# Tuning a helical minibinder against HupF

Our starting design was a helical minibinder of 92 residues, resting mainly on its first and fourth helices against the hydrogenase assembly protein HupF from Actinomycetes. All structures and binding outcomes here were computed, not measured.

Target sequence: MCLGIPGELVDTVDEQPDLAVVMVSGVRRKINVALLSDQDLRLGDWVLVHVGFALSKISEDEARAVLSFLSSLGTPYDDELNALRESNIG

Starting design: SKLLEEIKKIYEKIMEKAEELLEKAEEGKISAREVVDEFIDEFKDIFDESVLAKARRKALKILSKGAGPIEVELALAQMTFEFRKALLKKLN

Modelled complex:
Amino acid sequence: MCLGIPGELVDTVDEQPDLAVVMVSGVRRKINVALLSDQDLRLGDWVLVHVGFALSKISEDEARAVLSFLSSLGTPYDDELNALRESNIG
Amino acid sequence: SKLLEEIKKIYEKIMEKAEELLEKAEEGKISAREVVDEFIDEFKDIFDESVLAKARRKALKILSKGAGPIEVELALAQMTFEFRKALLKKLN
Repeated sequence: MCLGIPGELVDTVDEQPDLAVVMVSGVRRKINVALLSDQDLRLGDWVLVHVGFALSKISEDEARAVLSFLSSLGTPYDDELNALRESNIG
Repeated sequence: SKLLEEIKKIYEKIMEKAEELLEKAEEGKISAREVVDEFIDEFKDIFDESVLAKARRKALKILSKGAGPIEVELALAQMTFEFRKALLKKLN
């Protein structure tokens, strides 16, 4: 499923500049941000996430609108969230 | 509402086409560039040229990193997002 989900940057990963911690609907996940290396990502920025990669920087308004729409889709969105929760076991 | 239901139907077509092109690329039937071109062409009558151009540009940026299965999937996800943004603007 080619479904990008918005997430908020909430932390960095020491000594690994290509990784960041992104909060996706209450789930923290290390995400590869190398595609955005030409941008100054800061904590609190929003990104579009798919298959463990940040694809683009998005606005908070865009993120909120998209998350609301995605939640209305039901099963495909729920499945993506559950996969993220299961993979985030430390 | 009727507009929201129309938007959801268009979005379902976008997701269906994305999965179709991803499968064709995984089977080696089309190239990564053809995925982008065919996806854009499928929806050229629905979205303005500015939306289509942005989606294409961002997809090709991802493909500049490589044209393997992961990059194709990420490019499709990026184009889907651009189309979704354009659809959601119609609700406001």

Helix 4 supplied most of the interface. Its Glu73, Leu74 and Ala77 gathered around the target's His50, Phe81 met the target's Leu48 and Ile58, and Arg84 and Leu88 reached the target helix bearing Val66 and Phe69. Helix 1 touched that same Phe69 and the target's N-terminal Cys2 and Leu3, while helix 3 added a salt bridge from Lys61 to the target's Asp38.

Each new design was built on the best so far, which we'll call the parent, and compared with it.

## 1. Tyr11Phe/Lys85Ala

Tyr11 lay against the target's Phe69 and Leu73, and Lys85 formed a salt bridge with the target's Glu62. This variant's predicted engagement with the target remained about steady. Phe11 kept both partners and added the target's Leu3, while Ala85 made no lasting contact. The hydroxyl and the salt bridge seemed dispensable, unless opposing effects cancelled. The parent stayed.

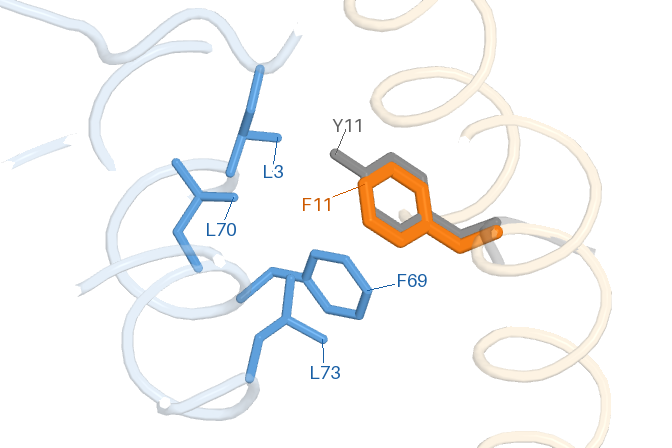
Tyr11Phe, with the old side chain in gray, the new one in orange, and the target's Leu3, Phe69, Leu70 and Leu73 in blue. In every panel, a dashed line is a polar contact in that particular model; some don't hold up in repeat predictions, and the text doesn't count them.

## 2. Gln78His

Gln78, on helix 4, only grazed the target's Leu55 and Ser56. With histidine in place, the binder was predicted to bind worse. No reliable pose emerged, so there were no contacts to explain why.

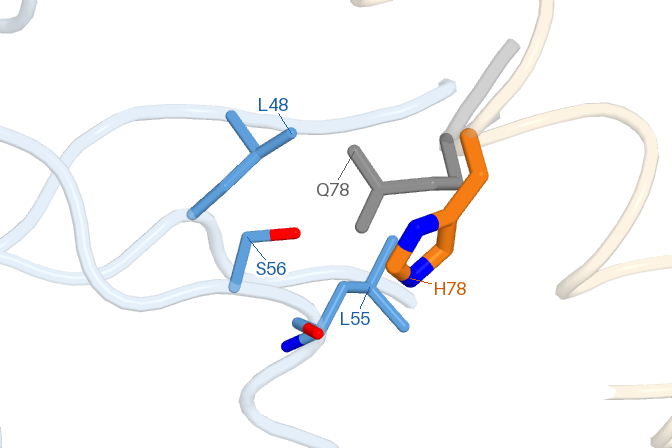
Gln78His beside the target's Leu48, Leu55 and Ser56.

## 3. Lys61Phe/Glu73Val

Lys61 paired with the target's Asp38, and Glu73 hydrogen-bonded to the target's His50. Together, the mutations weakened predicted binding, and the binder could not be placed with confidence. Neither hydrophobic replacement could supply the old polar interaction, a plausible cause, though their shares could not be separated.

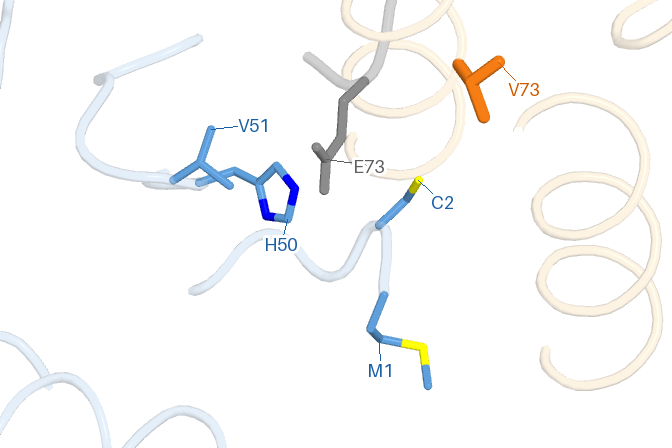
Glu73Val, laid onto the parent's pose, near the target's Met1, Cys2, His50 and Val51.

## 4. Glu12Ile

Glu12, on helix 1, had no consistent partner on the target. The variant showed a large gain in predicted affinity and became the parent. Ile12 had no consistent partner either, but nearby Ile7 now met the target's Phe69, and Lys8 touched the target's Ser72 and hydrogen-bonded to its backbone. Perhaps trading a charge for a hydrophobic side chain let helix 1 settle closer.

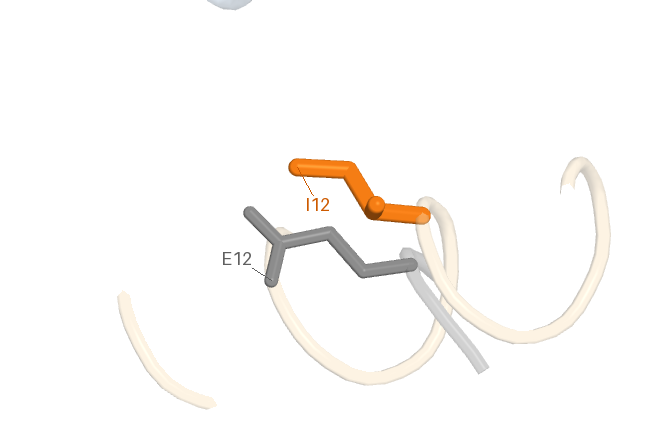
Glu12Ile, with no target residue close enough to be drawn.

## 5. Ala77Thr

Ala77, on helix 4, sat against the target's Cys2 and His50. Modelled binding under Ala77Thr was impaired. The threonine hydrogen-bonded to His50 and reached the target's Leu55, and the binder gained contacts with the target's N-terminus. But Ile70 and Leu74 lost the target's Val51, and Lys8 lost its packing against the target's Ser72. A branched side chain in this tight spot may have shifted the whole binder.

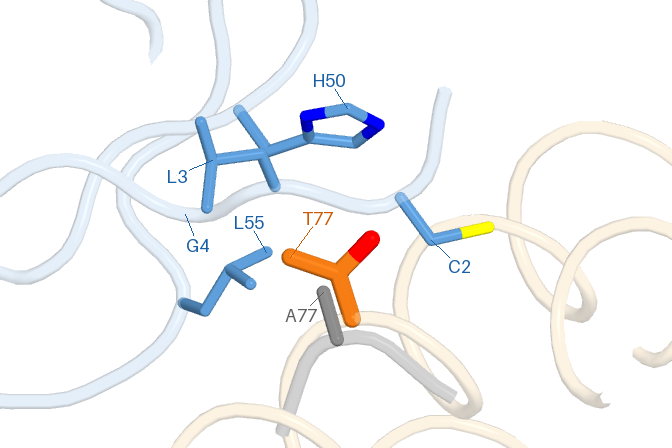
Ala77Thr among the target's Cys2, Leu3, Gly4, His50 and Leu55.

## 6. Thr80Asn

Thr80, one turn along, only brushed the target's Cys2. This variant's predicted engagement faded sharply, leaving no dependable pose. So light a contact did not explain the loss; asparagine may have disturbed the helix or its local packing.

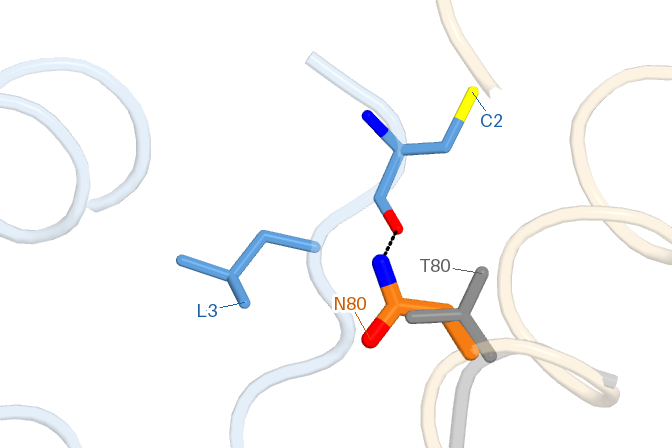
Thr80Asn next to the target's Cys2 and Leu3.

## 7. Leu22Phe

Leu22, on helix 1, was just within reach of the target's Cys2. With phenylalanine in place, the binder was expected to bind about the same, and the parent stayed. Phe22 found no stable contact, which suggested a peripheral position. Elsewhere, Tyr11 hydrogen-bonded to the backbone of the target's Leu3 and Glu73 met the target's Val51, without evident benefit.

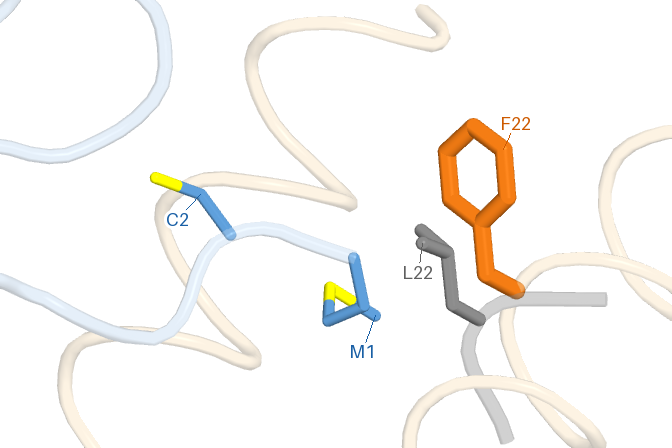
Leu22Phe near the target's Met1 and Cys2.

## 8. Lys61Ile/Leu88Phe

In this parent, Lys61 scarcely reached the target's Asp38, while Leu88 rested on the target's Val66 and Phe69. The pair greatly weakened predicted binding. Ile61 held nothing on the target, Phe88 lay on the target's Ala65, Ser68 and Phe69, and Lys8 let go of the target's Ser72. The larger ring may have pushed the helices apart, but neither mutation was tested alone.

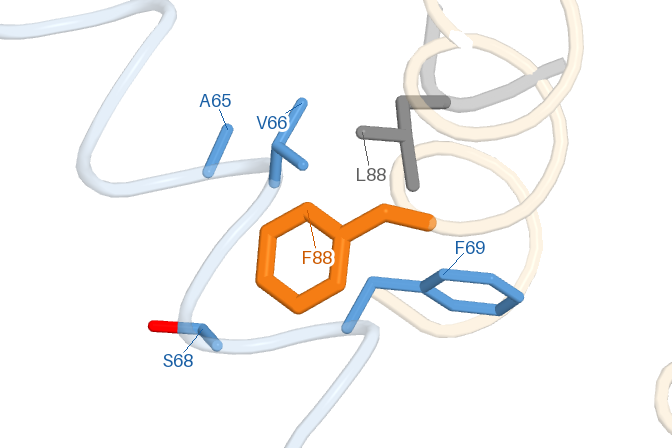
Leu88Phe with the target's Ala65, Val66, Ser68 and Phe69.

## 9. Pro69Ile/Arg84Leu

The binder's Pro69, early in helix 4, made no regular target contact. Arg84 hydrogen-bonded to the backbone of the target's Gly4 and leaned on its Val66 and Phe69. The result was a predicted affinity gain, and both mutations were carried forward.

Ile69 stayed off the target, and Leu84 kept the packing without the hydrogen bond, while Ile70 and Leu74 lost the target's Val51. Removing a charge from a hydrophobic patch may have helped, as may replacing the proline; the credit could not be divided.

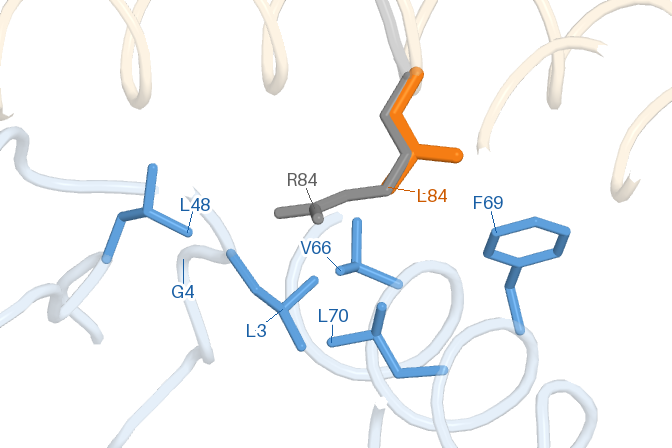
Arg84Leu among the target's Leu3, Gly4, Leu48, Val66, Phe69 and Leu70.

## 10. Gln78His

In the new parent, Gln78 still only skimmed the target's Leu55 and Ser56. Computed binding under Gln78His was impaired. This time there was a pose, with histidine against Leu55 and hydrogen-bonded to its backbone. Those added contacts did not explain the loss, a reminder that a new hydrogen bond need not pay off.

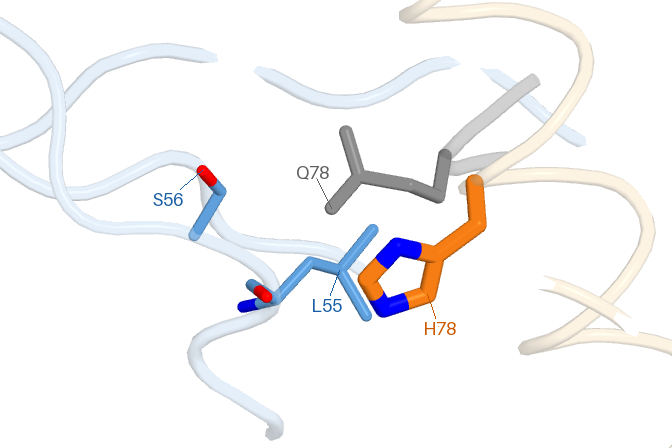
Gln78His alongside the target's Leu55 and Ser56.

## 11. Lys8Leu/Glu19Ile

On helix 1, Lys8 lay along the target's Phe69, Ser72 and Leu73, bonding to the Ser72 backbone. Glu19 touched the target's Met1 and bonded to its backbone too. The variant's modelled engagement faded. Both replacements made only glancing contacts, although Met15 gained the target's Cys2 and Lys85 the target's Glu62. Losing either backbone hydrogen bond could have been responsible.

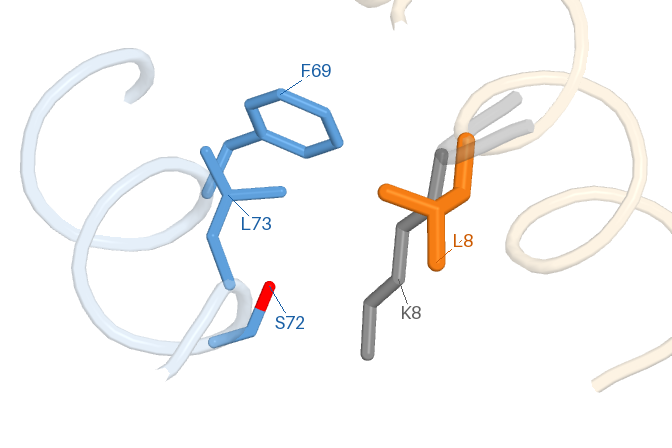
Lys8Leu facing the target's Phe69, Ser72 and Leu73.

## 12. Ile7Ser/Gln78His

Ile7 pressed against the target's Phe69, and Gln78 lightly touched the target's Leu55 and Ser56. With both mutations in place, the binder was predicted to bind worse. Ser7 hardly reached Phe69, which Leu91 now touched, and His78 took up Leu55 as Leu74 lost it. Since Gln78His alone had been unfavorable in this parent, the serine's contribution remained unclear.

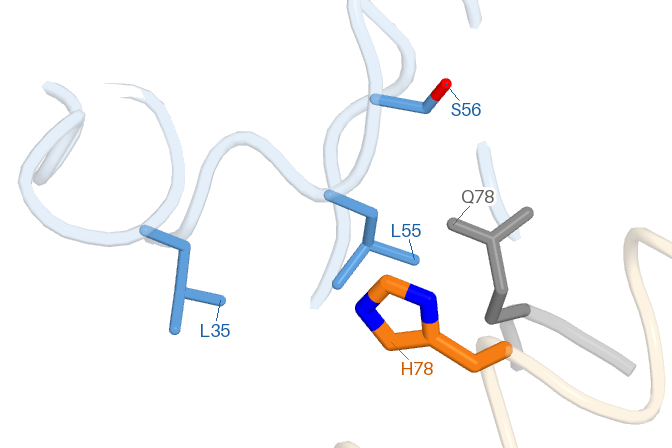
Gln78His with the target's Leu35, Leu55 and Ser56.

## 13. Leu74Thr

Leu74, on helix 4, nestled among the target's strand residues His50, Phe53 and Leu55. Leu74Thr severely weakened predicted binding. Threonine only grazed Leu55, and the binder's Ile70 lost Phe53. A shorter, more polar side chain probably left this largely hydrophobic surface poorly covered.

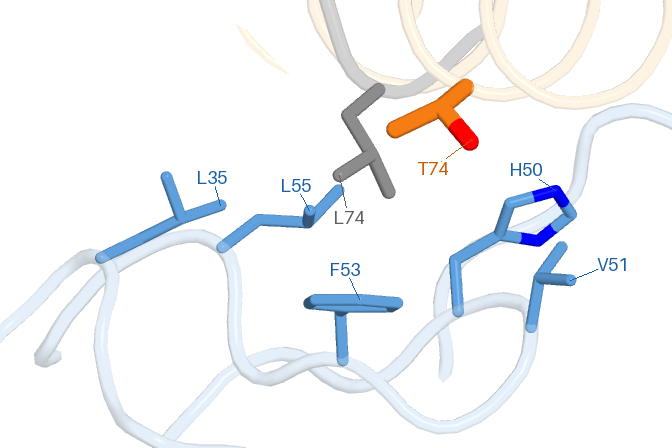
Leu74Thr among the target's Leu35, His50, Val51, Phe53 and Leu55.

## 14. Leu74Ala

The same leucine, against the target's His50, Phe53 and Leu55, next became alanine. This variant showed a large loss in predicted affinity. Ala74 retained only Leu55, and added packing between Lys85 and the target's Glu62 did not compensate. Because alanine is nonpolar, the two substitutions together pointed to lost bulk and reach as the shared problem.

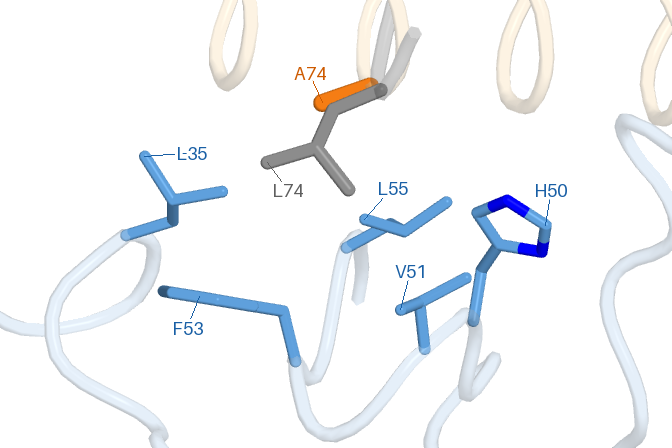
Leu74Ala among the target's Leu35, His50, Val51, Phe53 and Leu55.

## 15. Met15Leu

Met15, on helix 1, lay against the target's Met1 and Leu3. Predicted binding under Met15Leu was improved, and this design became the parent. Leu15 kept the same partners while Tyr11 lost the target's Leu3, so the contacts offered no clear explanation. Leucine, being less flexible, may have given up less freedom on binding.

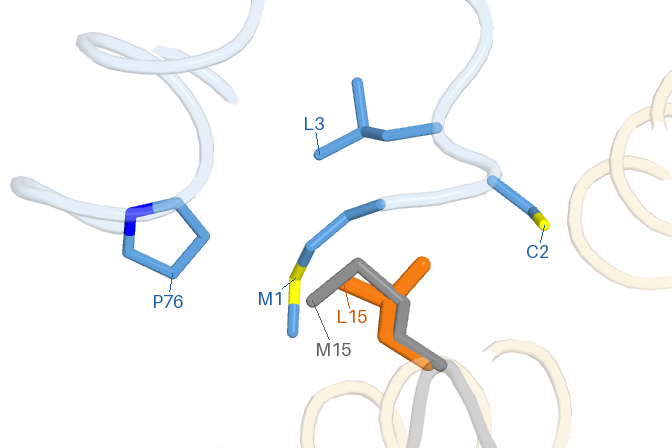
Met15Leu near the target's Met1, Cys2, Leu3 and Pro76.

## 16. Leu84Asn

Leu84 covered the target's Val66 and Phe69. The asparagine variant's computed engagement remained roughly steady, and leucine was kept. Asn84 held only Phe69, while Tyr11 regained the target's Leu3 and Leu88 met the target's Ala65. Position 84 apparently did not require a hydrophobic residue, so leucine's packing was unlikely to be the whole story in design 9.

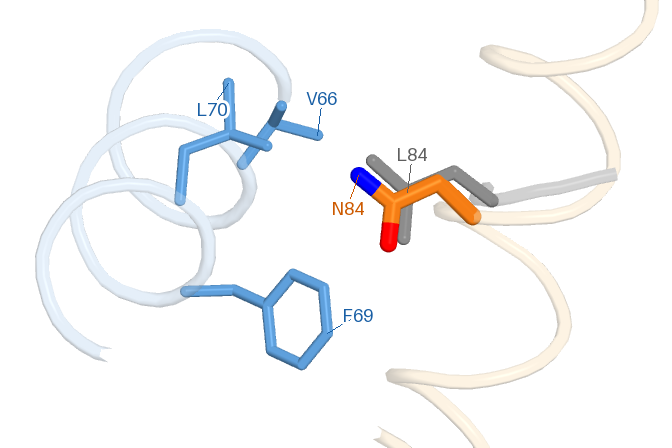
Leu84Asn beside the target's Val66, Phe69 and Leu70.

## 17. Tyr11Phe

Tyr11 now sat against the target's Phe69, Leu70 and Leu73. With phenylalanine in place, the binder was predicted to bind about the same, and tyrosine stayed. Phe11 exchanged the target's Leu70 for its Leu3, and Leu22 picked up the target's Cys2. As in design 1, the ring seemed sufficient without its hydroxyl.

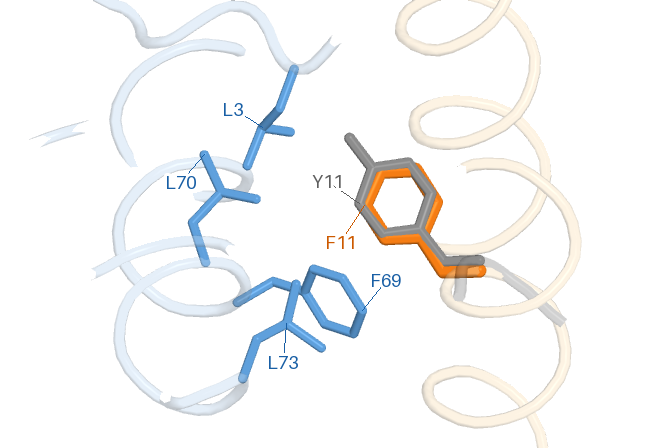
Tyr11Phe with the target's Leu3, Phe69, Leu70 and Leu73.

## 18. Glu73His

Glu73 lay against the target's His50 and hydrogen-bonded to it. Glu73His weakened modelled binding. The new histidine touched the target's Val51 instead; among other shifts, Lys61 lost its salt bridge to the target's Asp38 and Ala77 lost the target's Cys2. The carboxylate probably helped to position helix 4, a reading consistent with design 3.

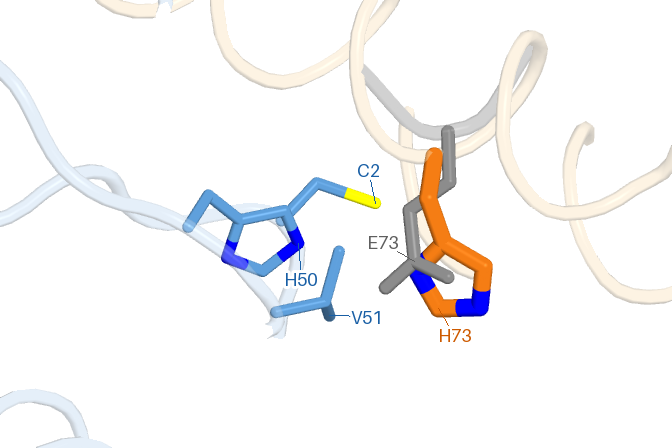
Glu73His near the target's Cys2, His50 and Val51.

## 19. Leu76Arg/Leu88Ala

On helix 4, Leu76 touched the target's Cys2, and Leu88 the target's Val66 and Phe69. Predicted binding under this pair was impaired. Arg76 still met Cys2, but Ala88 kept only Phe69. The binder's Leu87 and Leu91 moved onto that ring as Leu4 and Lys8 left it, and Lys8 lost its bond to the target's Ser72. Shrinking residue 88 may have tilted the binder, though the new charge could also have contributed.

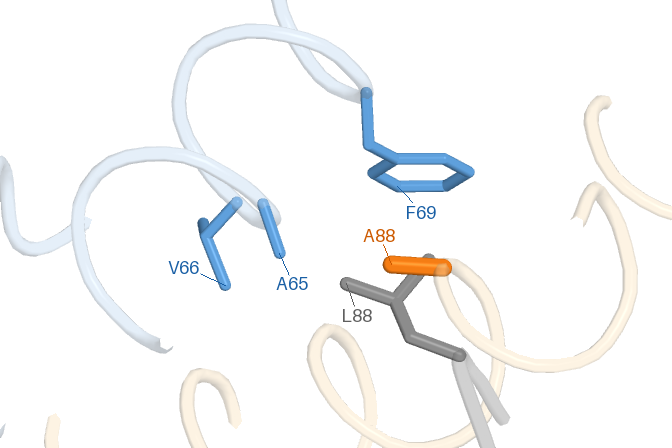
Leu88Ala facing the target's Ala65, Val66 and Phe69.

## The best design

Design 15 was the best overall, carrying Glu12Ile/Met15Leu/Pro69Ile/Arg84Leu. It was predicted to bind far better than the starting design, with a confidently modelled interface in which Ile12 reached the target's Pro76 and Gln78 hydrogen-bonded to the target's Ser56.

Final sequence: SKLLEEIKKIYIKILEKAEELLEKAEEGKISAREVVDEFIDEFKDIFDESVLAKARRKALKILSKGAGIIEVELALAQMTFEFLKALLKKLN

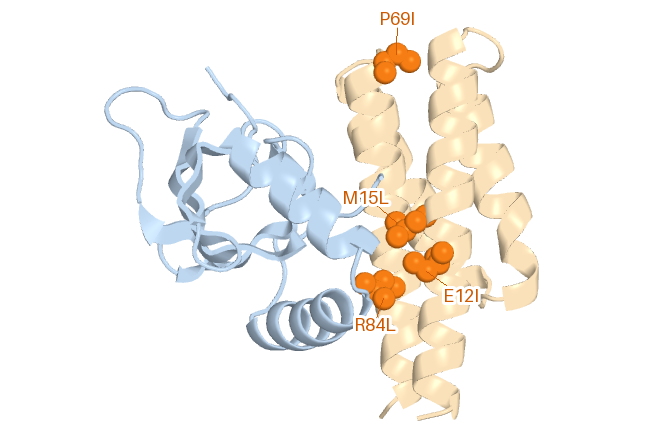
The whole final complex, with the target in pale blue, the binder in pale orange, and side chains that differ from the start as orange spheres.

## What HupF wants from a binder

Along helix 4, the predictions favored a full-sized hydrophobic side chain, leucine, at position 74, over the target's His50, Phe53 and Leu55. Beside it, they favored glutamate at 73 to bond with His50, a small alanine at 77, glutamine at 78 and threonine at 80. Phe81 contacted the target's Leu48, Ile58 and Val66 but was never varied.

On helix 1, they favored isoleucine over glutamate at 12 and leucine over methionine at 15, and accepted either aromatic ring at 11. Around the target's Phe69, the binder's Lys8 and Leu88 looked worth keeping, though that evidence came from paired mutations. Binder position 84 accepted leucine or asparagine, and the benefit of replacing its arginine was seen only together with Pro69Ile.

The predictions argued most strongly against shrinking Leu74, placing asparagine at 80 and combining Lys61Ile with Leu88Phe. They also disfavored histidine at 73 or 78 and threonine at 77, even where the new side chain added a hydrogen bond.